# An antibody Fv against UPF0235 protein EYQ54_06265

The binder covers a surface made of helices, loops and neighbouring strands on UPF0235 protein EYQ54_06265, from a Myxococcales bacterium. All structures and binding outcomes here are computer predictions, not measurements.

Target sequence: MADFPIPKSSPPEPPSASALHVESGPDWVGFWIHVTPRARQERIRGCHGDALRVAVKEPPVGGKANRACQALLAQALGVPRAAIDLDPAARGRRKRVRAHGDPEQLRIRLGALAARARLG

Starting design: VH: QVQLVQSGGGVVQPRRSLRLSCAASGFTFSKYYMHWVRQAPGKGLEWVAVIFYSGSRTYYADSVKGRFTVSRDNSKNTLYLQMNSLRAEDTSVYYCARLAWGGFGSGDYYEYIDTWGQGTLVTVSS VL: QPVLTQPPSASGSPGQRVTISCSGSSSFSSMDYVNWYQQLPGTAPKLLIYSANKRPSGVPDRFSGSKSGTSASLAISGLQSEDEAVYYCAAEPGLFSRGEVFGGGTKLTVL

Predicted starting complex, target first:
């Protein structure tokens, strides 16, 4: 296996590859989330497999956790709540999300969220 | 100064059509989600429709779905509401409305209508 | 059907405190982002309170908001004659809501 030379003034190491798979359309991005309901704090941080970790305080009943996810994703991605769709066909804690907006900007924001260290 | 100036109202018969216009000035129109909200005489406010900043997505209240179409022309800074198959219960003052949103992080997030047009009366009578 | 319920009317004398309630039907899980709009006679609505308890620039501090569970309240202290208006609470219900649901409005009379 051939070694590649490293420049004298090496740039910082590239960030670790995110496990998050992001599907892009003309005005949207699609990705998986893994939802932790009844959390003590609401947060979006890191990945559970190929899914973005999303913790919400709301219980997993009556659509409450889903609405809390919509609101939290809207905040983290910088879009109105109307721009966040969750796919109801996904069962359990794993949910498909489509976020509408500028795909380049949304992909950058998703990458930053996926790369964050998980807080306990 | 942010302004929304409306036009296109009037008196029409049932099952006829009408198109409302809302001219925006004082802000970058193409960066904002826009809404229509209506108010029947002597009644409260009812959300009607939203259109995304690019015009790529629209959503409607069940009461108007299939009959009303919201659209925008970002080159003319104008929002439209095409109202087809009008009914007596559509009689209202119609407001165009600008959505403001921001504040990233828990406790700082906001989303509300920060600017309303002056309102346009549509009367549907036989 | 998501519904926000407000009393149809409220009244108070100048200088007094009045409160206006807003109750969400089962479609609502919280009032964290409820907004309040003031509509003076013959005018378009204007934002008064956002995110349950925050005032935009230019709204006097005698207007305040609070929330508890699926209910919210607008309080007006030091009531003045120019506060005579209709007050609407507004919130987005459940998943896939794309716009605000408005309460029925409370007509405030200053006696």
């Amino acid at each position: 296996m051939a070694d590649f030379p490293i420049p004298k003034s090496s740039p910082p190491e590239p960030p670790s590859a995110s496990a998050l798979h992001v599907e892009s359309g003309p005005d949207w991005v699609g990705f998986w989330i893994h939802v932790t309901p009844r959390a003590r704090q609401e947060r979006i941080r890191g990945c559970h497999g190929d899914a973005l970790r999303v913790a919400v305080k709301e219980p997993p009943v009556g659509g409450k956790a889903n609405r809390a996810c919509q609101a939290l994703l809207a905040q983290a991605l910088g879009v109105p709540r109307a721009a966040i769709d969750l796919d109801p066909a996904a069962r359990g804690r794993r949910k498909r999300v489509r976020a509408h907006g500028d795909p380049e900007q949304l992909r950058i924001r998703l990458g930053a969220l996926a790369a964050r260290a998980r807080l306990g | 100064q942010v302004q929304l100036v409306q036009s296109g109202g009037g008196v029409v018969q049932p099952r006829r059509s009408l198109r409302l216009s809302c001219a925006a000035s004082g802000f970058t129109f193409s960066k904002y989600y826009m809404h229509w909200v209506r108010q029947a005489p002597g009644k409260g406010l009812e959300w009607v429709a939203v259109i995304f900043y690019s015009g790529s997505r629209t959503y409607y209240a069940d009461s108007v779905k299939g009959r009303f179409t919201v659209s925008r022309d970002n080159s003319k800074n104008t929002l439209y509401l095409q109202m087809n198959s009008l009914r007596a219960e559509d009689t209202s003052v119609y407001y165009c409305a600008r959505l403001a949103w921001g504040g990233f992080g828990s406790g700082d997030y906001y989303e509300y209508i920060d600017t309303w047009g002056q309102g346009t009366l549509v009367t549907v009578s036989s | 059907q998501p519904v926000l319920t407000q009393p149809p009317s409220a009244s108070g004398s100048p200088g007094q405190r009045v409160t206006i309630s807003c109750s969400g039907s089962s479609s609502f899980s919280s009032m964290d982002y409820v907004n309040w709009y003031q509509q003076l006679p013959g005018t378009a609505p204007k934002l008064l309170i956002y995110s349950a308890n925050k005032r935009p620039s230019g709204v006097p501090d005698r207007f305040s908001g609070s929330k508890s569970g699926t209910s919210a309240s607008l309080a007006i202290s030091g009531l003045q004659s120019e506060d005579e208006a209709v007050y609407y609470c507004a919130a987005e219900p459940g998943l896939f809501s794309r716009g605000e649901v408005f309460g029925g409005g409370t007509k405030l009379t200053v006696l």

HC and LC denote the binder's heavy and light chains, each numbered sequentially rather than by an antibody scheme. Each variant is built on the best design so far and compared with it.

## LC CDR3 and HC CDR1

The first variant mutates R to T at LC position 98, where arginine forms a salt bridge with target D85, packs against target A82 and hydrogen-bonds to its backbone. It is predicted to bind far worse. No reliable binding pose emerges, but a short, neutral threonine presumably cannot replace the charge pairing.

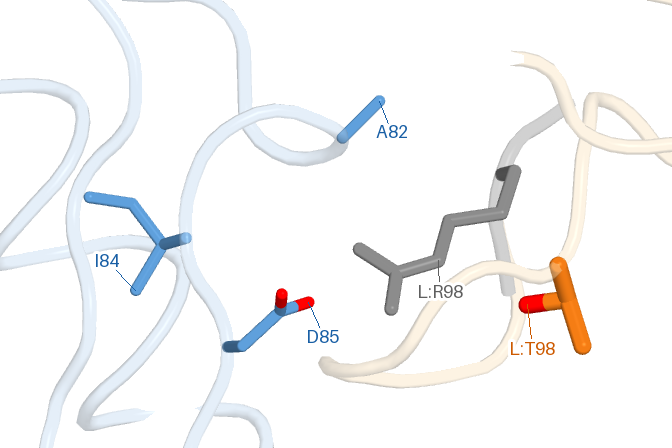
LC R98 (gray) and its replacement T (orange) near target A82, I84 and D85 (blue), with the variant overlaid on the earlier pose. The close-ups each come from a single predicted structure, whose polar contacts are dashed; the text goes by what most predictions agree on, which may be fewer bonds.

HC Y33 rests against target P80. Mutating Y to T at this position gives much worse predicted binding. The modelled complex is uncertain, though threonine plausibly offers the proline too little surface.

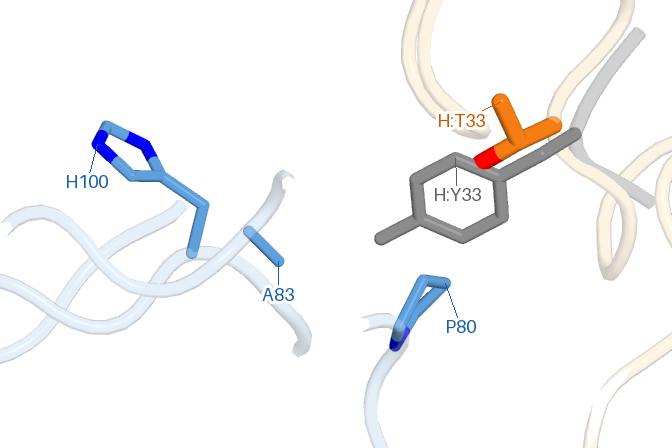
Y to T at HC position 33, with target P80, A83 and H100.

Next, the same tyrosine on target P80 is mutated from Y to D. This variant, too, is predicted to bind far worse. Its placement is again uncertain; a charge beside a nonpolar proline is probably costly.

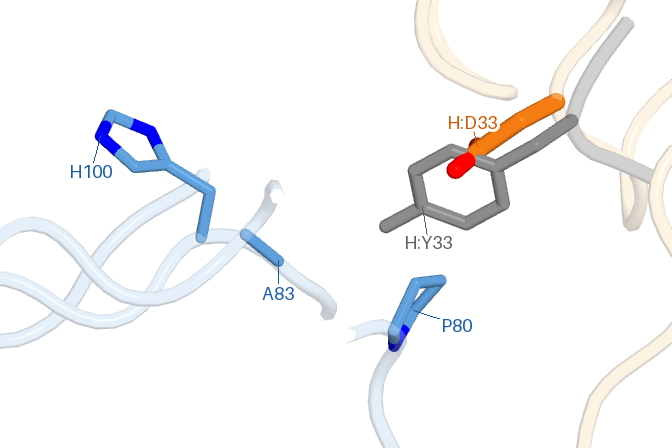
Y to D at HC position 33, with target P80, A83 and H100.

Y to F at HC position 33 removes only the hydroxyl from the ring that touches target P80. Predicted binding is better, and the mutation is carried forward. Phenylalanine contacts both target P80 and A83, suggesting that this patch suits a nonpolar ring.

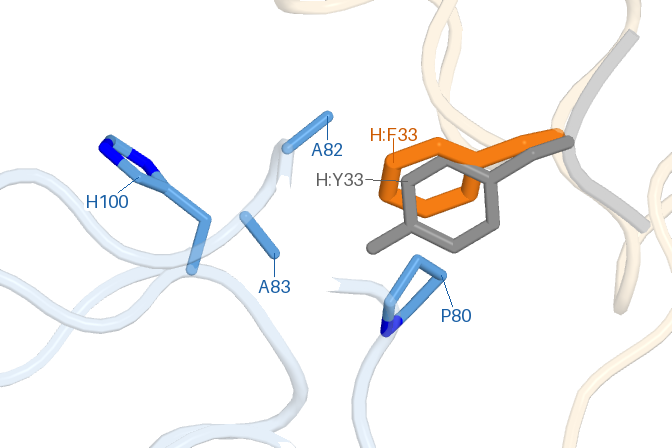
Y to F at HC position 33, with target P80, A82, A83 and H100.

## HC CDR2 and CDR3

D to E at HC position 114 alters a residue with no persistent target contact. The variant is predicted to bind about as well and is not kept. Glutamate also makes no lasting contact, which probably explains the indifference.

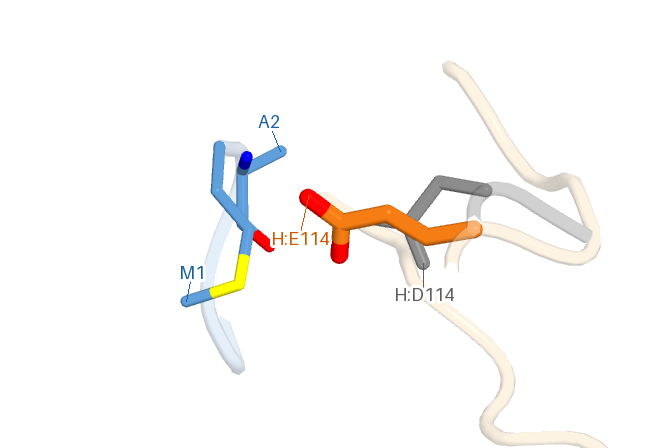
D to E at HC position 114, with target M1 and A2.

HC S56 hydrogen-bonds to target D27. With S to L at position 56, the binder is predicted to bind better, and this becomes the best design so far. Leucine lies against target P26 and D27, while LC L95 gains contact with target P88. The added packing appears to outweigh the lost hydrogen bond.

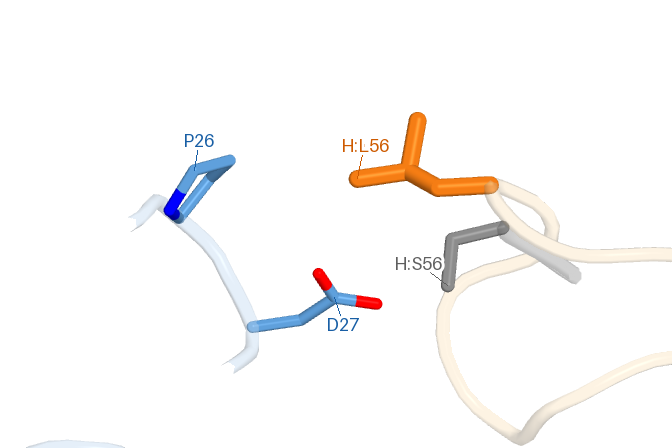
S to L at HC position 56, with target P26 and D27.

The next mutation is L to V at HC position 99, another residue that leans on target P80. Predicted binding is far worse. Valine loses steady contact with the target, probably because it is too short, and HC E111 stops packing against target R81.

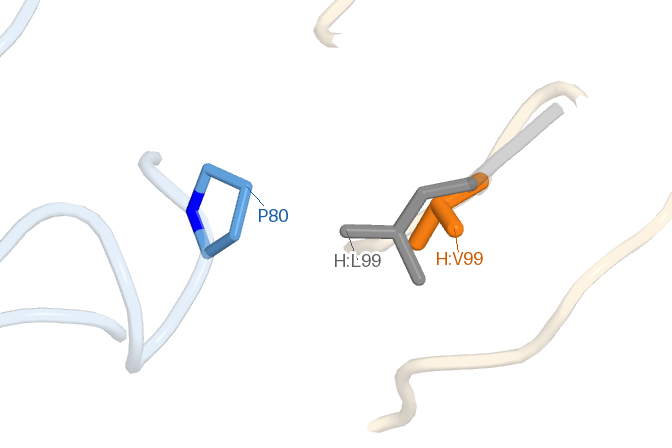
L to V at HC position 99, with target P80.

Two mutations follow together: L to I at HC position 99, on target P80, and P to G at LC position 93, which grazes target R67. The pair is predicted to bind much worse. Glycine still grazes that arginine, but isoleucine loses the proline contact. Like valine, it branches near the backbone and may be the wrong shape, although a more flexible LC loop could also contribute.

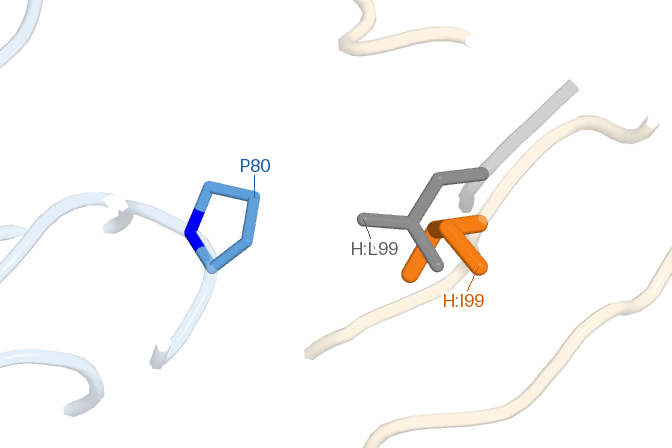
L to I at HC position 99, with target P80.

W to H at HC position 101 replaces a ring that covers target V79 and P80 and hydrogen-bonds to the backbone of target G78. This variant is predicted to bind better and is retained. Histidine lacks the hydrogen bond but packs against all three residues, and HC F52 gains contact with target A82. The smaller ring may fit this loop more closely.

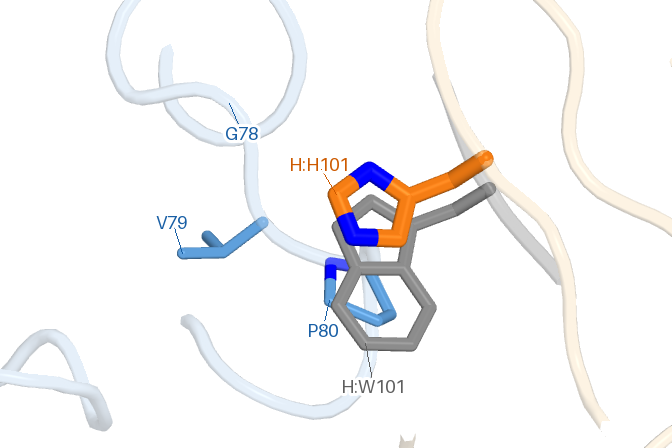
W to H at HC position 101, with target G78, V79 and P80.

HC F104 sits against target G78. Mutating F to D here leaves predicted binding about the same, so phenylalanine stays. Aspartate only brushes target Q75, but new hydrogen bonds may compensate: HC Y109 to the backbone of target R81, and the LC G94 backbone to target R67.

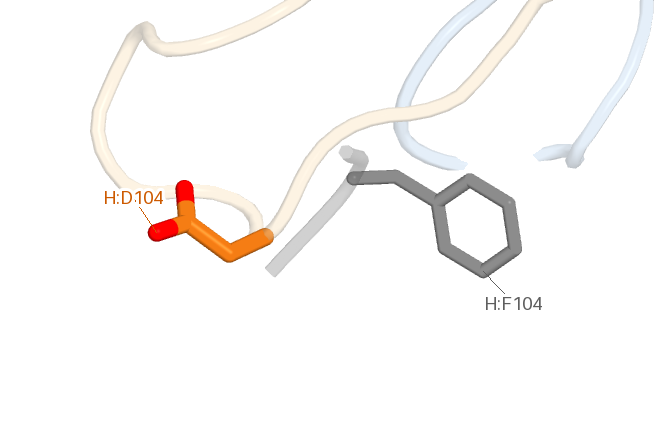
F to D at HC position 104, with the old binder overlaid on the new pose and no target residue near enough to draw.

E to D at HC position 111 shortens a residue that packs against target P80 and R81, engaging the arginine through a salt bridge and a hydrogen bond to its backbone. Predicted binding is essentially unchanged, and glutamate stays. Aspartate keeps all these interactions, so either acid seems to serve.

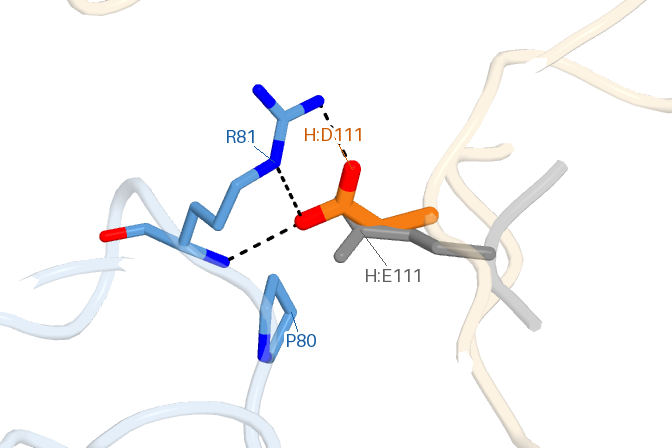
E to D at HC position 111, with target P80 and R81.

## The binder around target P80 and R81

HC F33 contacts target P80 and A83. The variant with F to L at this position is predicted to bind worse. Leucine keeps the proline contact but loses the alanine, suggesting that a flat ring covers the patch better than a branched chain.

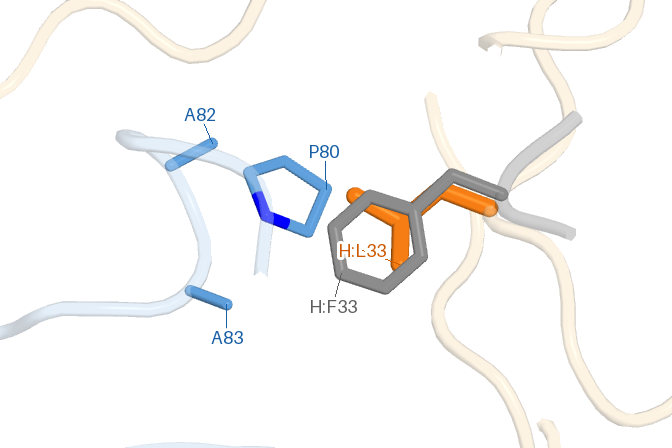
F to L at HC position 33, with target P80, A82 and A83.

E to H at HC position 111 replaces the acid paired with target R81. Far worse binding is predicted. The pose shifts, histidine touches only target P80, and LC Y33 loses its packing on target R81. Since aspartate is tolerated here, the missing negative charge is the likely cause.

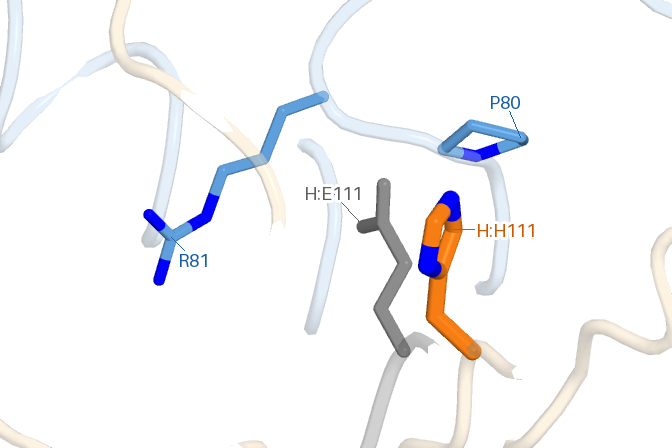
E to H at HC position 111, with target P80 and R81.

## Paired mutations involving LC CDR1 and CDR3

One variant combines F to Y at HC position 104, on target G78, with R to S at LC position 98, which bonds to target A82 and D85. It is predicted to bind worse. Tyrosine keeps the glycine contact, whereas serine loses both bonds and only skims the alanine. The earlier threonine result points toward the lost salt bridge, though this pair does not separate the two effects.

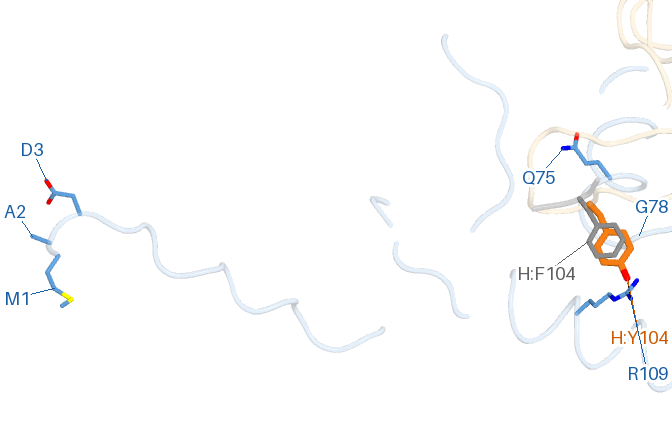
F to Y at HC position 104, with target residues including Q75, G78 and R109.

Another pairs F to Y at HC position 33, on target P80 and A83, with Y to G at LC position 33, which packs against target R81. Predicted binding becomes much worse. The HC tyrosine keeps both contacts and adds a hydrogen bond to the backbone of target H100, but the LC glycine has no steady contact, and HC E111 no longer packs against target R81. Tyrosine was already less favorable at HC position 33, and removing the LC ring may add to that cost.

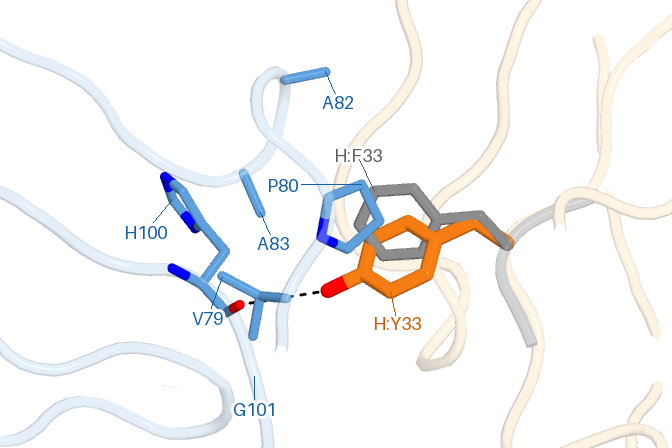
F to Y at HC position 33, with target residues including P80, A83 and H100.

S to T at LC position 29, which lightly touches target K64 and R67, is combined with R to K at LC position 98, the partner of target A82 and D85. The variant is predicted to bind better, and both mutations are kept. Lysine preserves the salt bridge and hydrogen bond and adds packing on target A82. Threonine remains peripheral, now also brushing target G62, while HC F104 gains contact with target A76. Lysine may fit more snugly, but neither mutation can be credited alone.

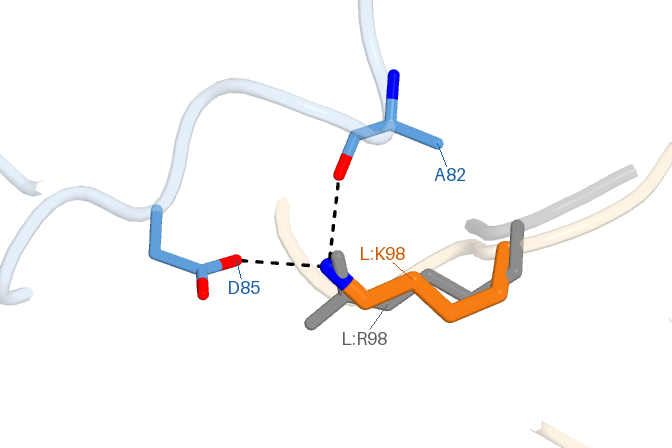
R to K at LC position 98, with target A82 and D85.

## The resulting interface

The best design overall carries HC Y33F, S56L and W101H with LC S29T and R98K. It is predicted to bind far better than the starting design, with a confidently modelled interface.

Final design: VH: QVQLVQSGGGVVQPRRSLRLSCAASGFTFSKYFMHWVRQAPGKGLEWVAVIFYSGLRTYYADSVKGRFTVSRDNSKNTLYLQMNSLRAEDTSVYYCARLAHGGFGSGDYYEYIDTWGQGTLVTVSS VL: QPVLTQPPSASGSPGQRVTISCSGSSSFTSMDYVNWYQQLPGTAPKLLIYSANKRPSGVPDRFSGSKSGTSASLAISGLQSEDEAVYYCAAEPGLFSKGEVFGGGTKLTVL

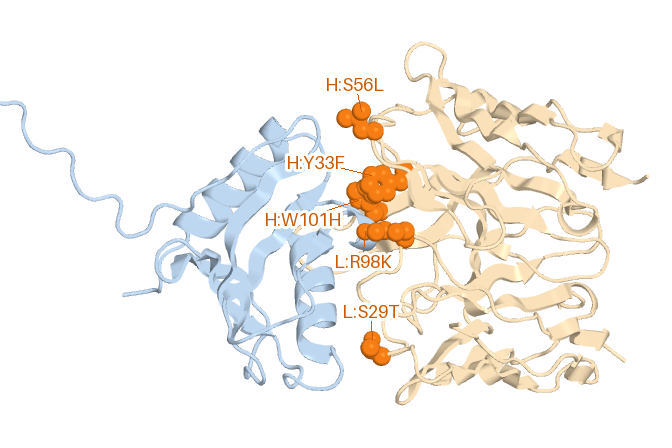
The whole final complex, with the target pale blue, the binder pale orange and the side chains that differ from the start as orange spheres.

The predictions favor close packing around target P80, flanked by complementary charges. That means phenylalanine at HC 33, leucine at HC 99 and a compact histidine ring at HC 101, with leucine at HC 56 against target P26 and D27. Target R81 calls for an acid at HC 111 and probably a ring at LC 33, while target D85 calls for a long, positive side chain at LC 98. HC 104 and 114 appear more tolerant. The predictions disfavor small or non-aromatic residues at HC 33, valine and probably isoleucine at HC 99, and neutral replacements at HC 111 or LC 98.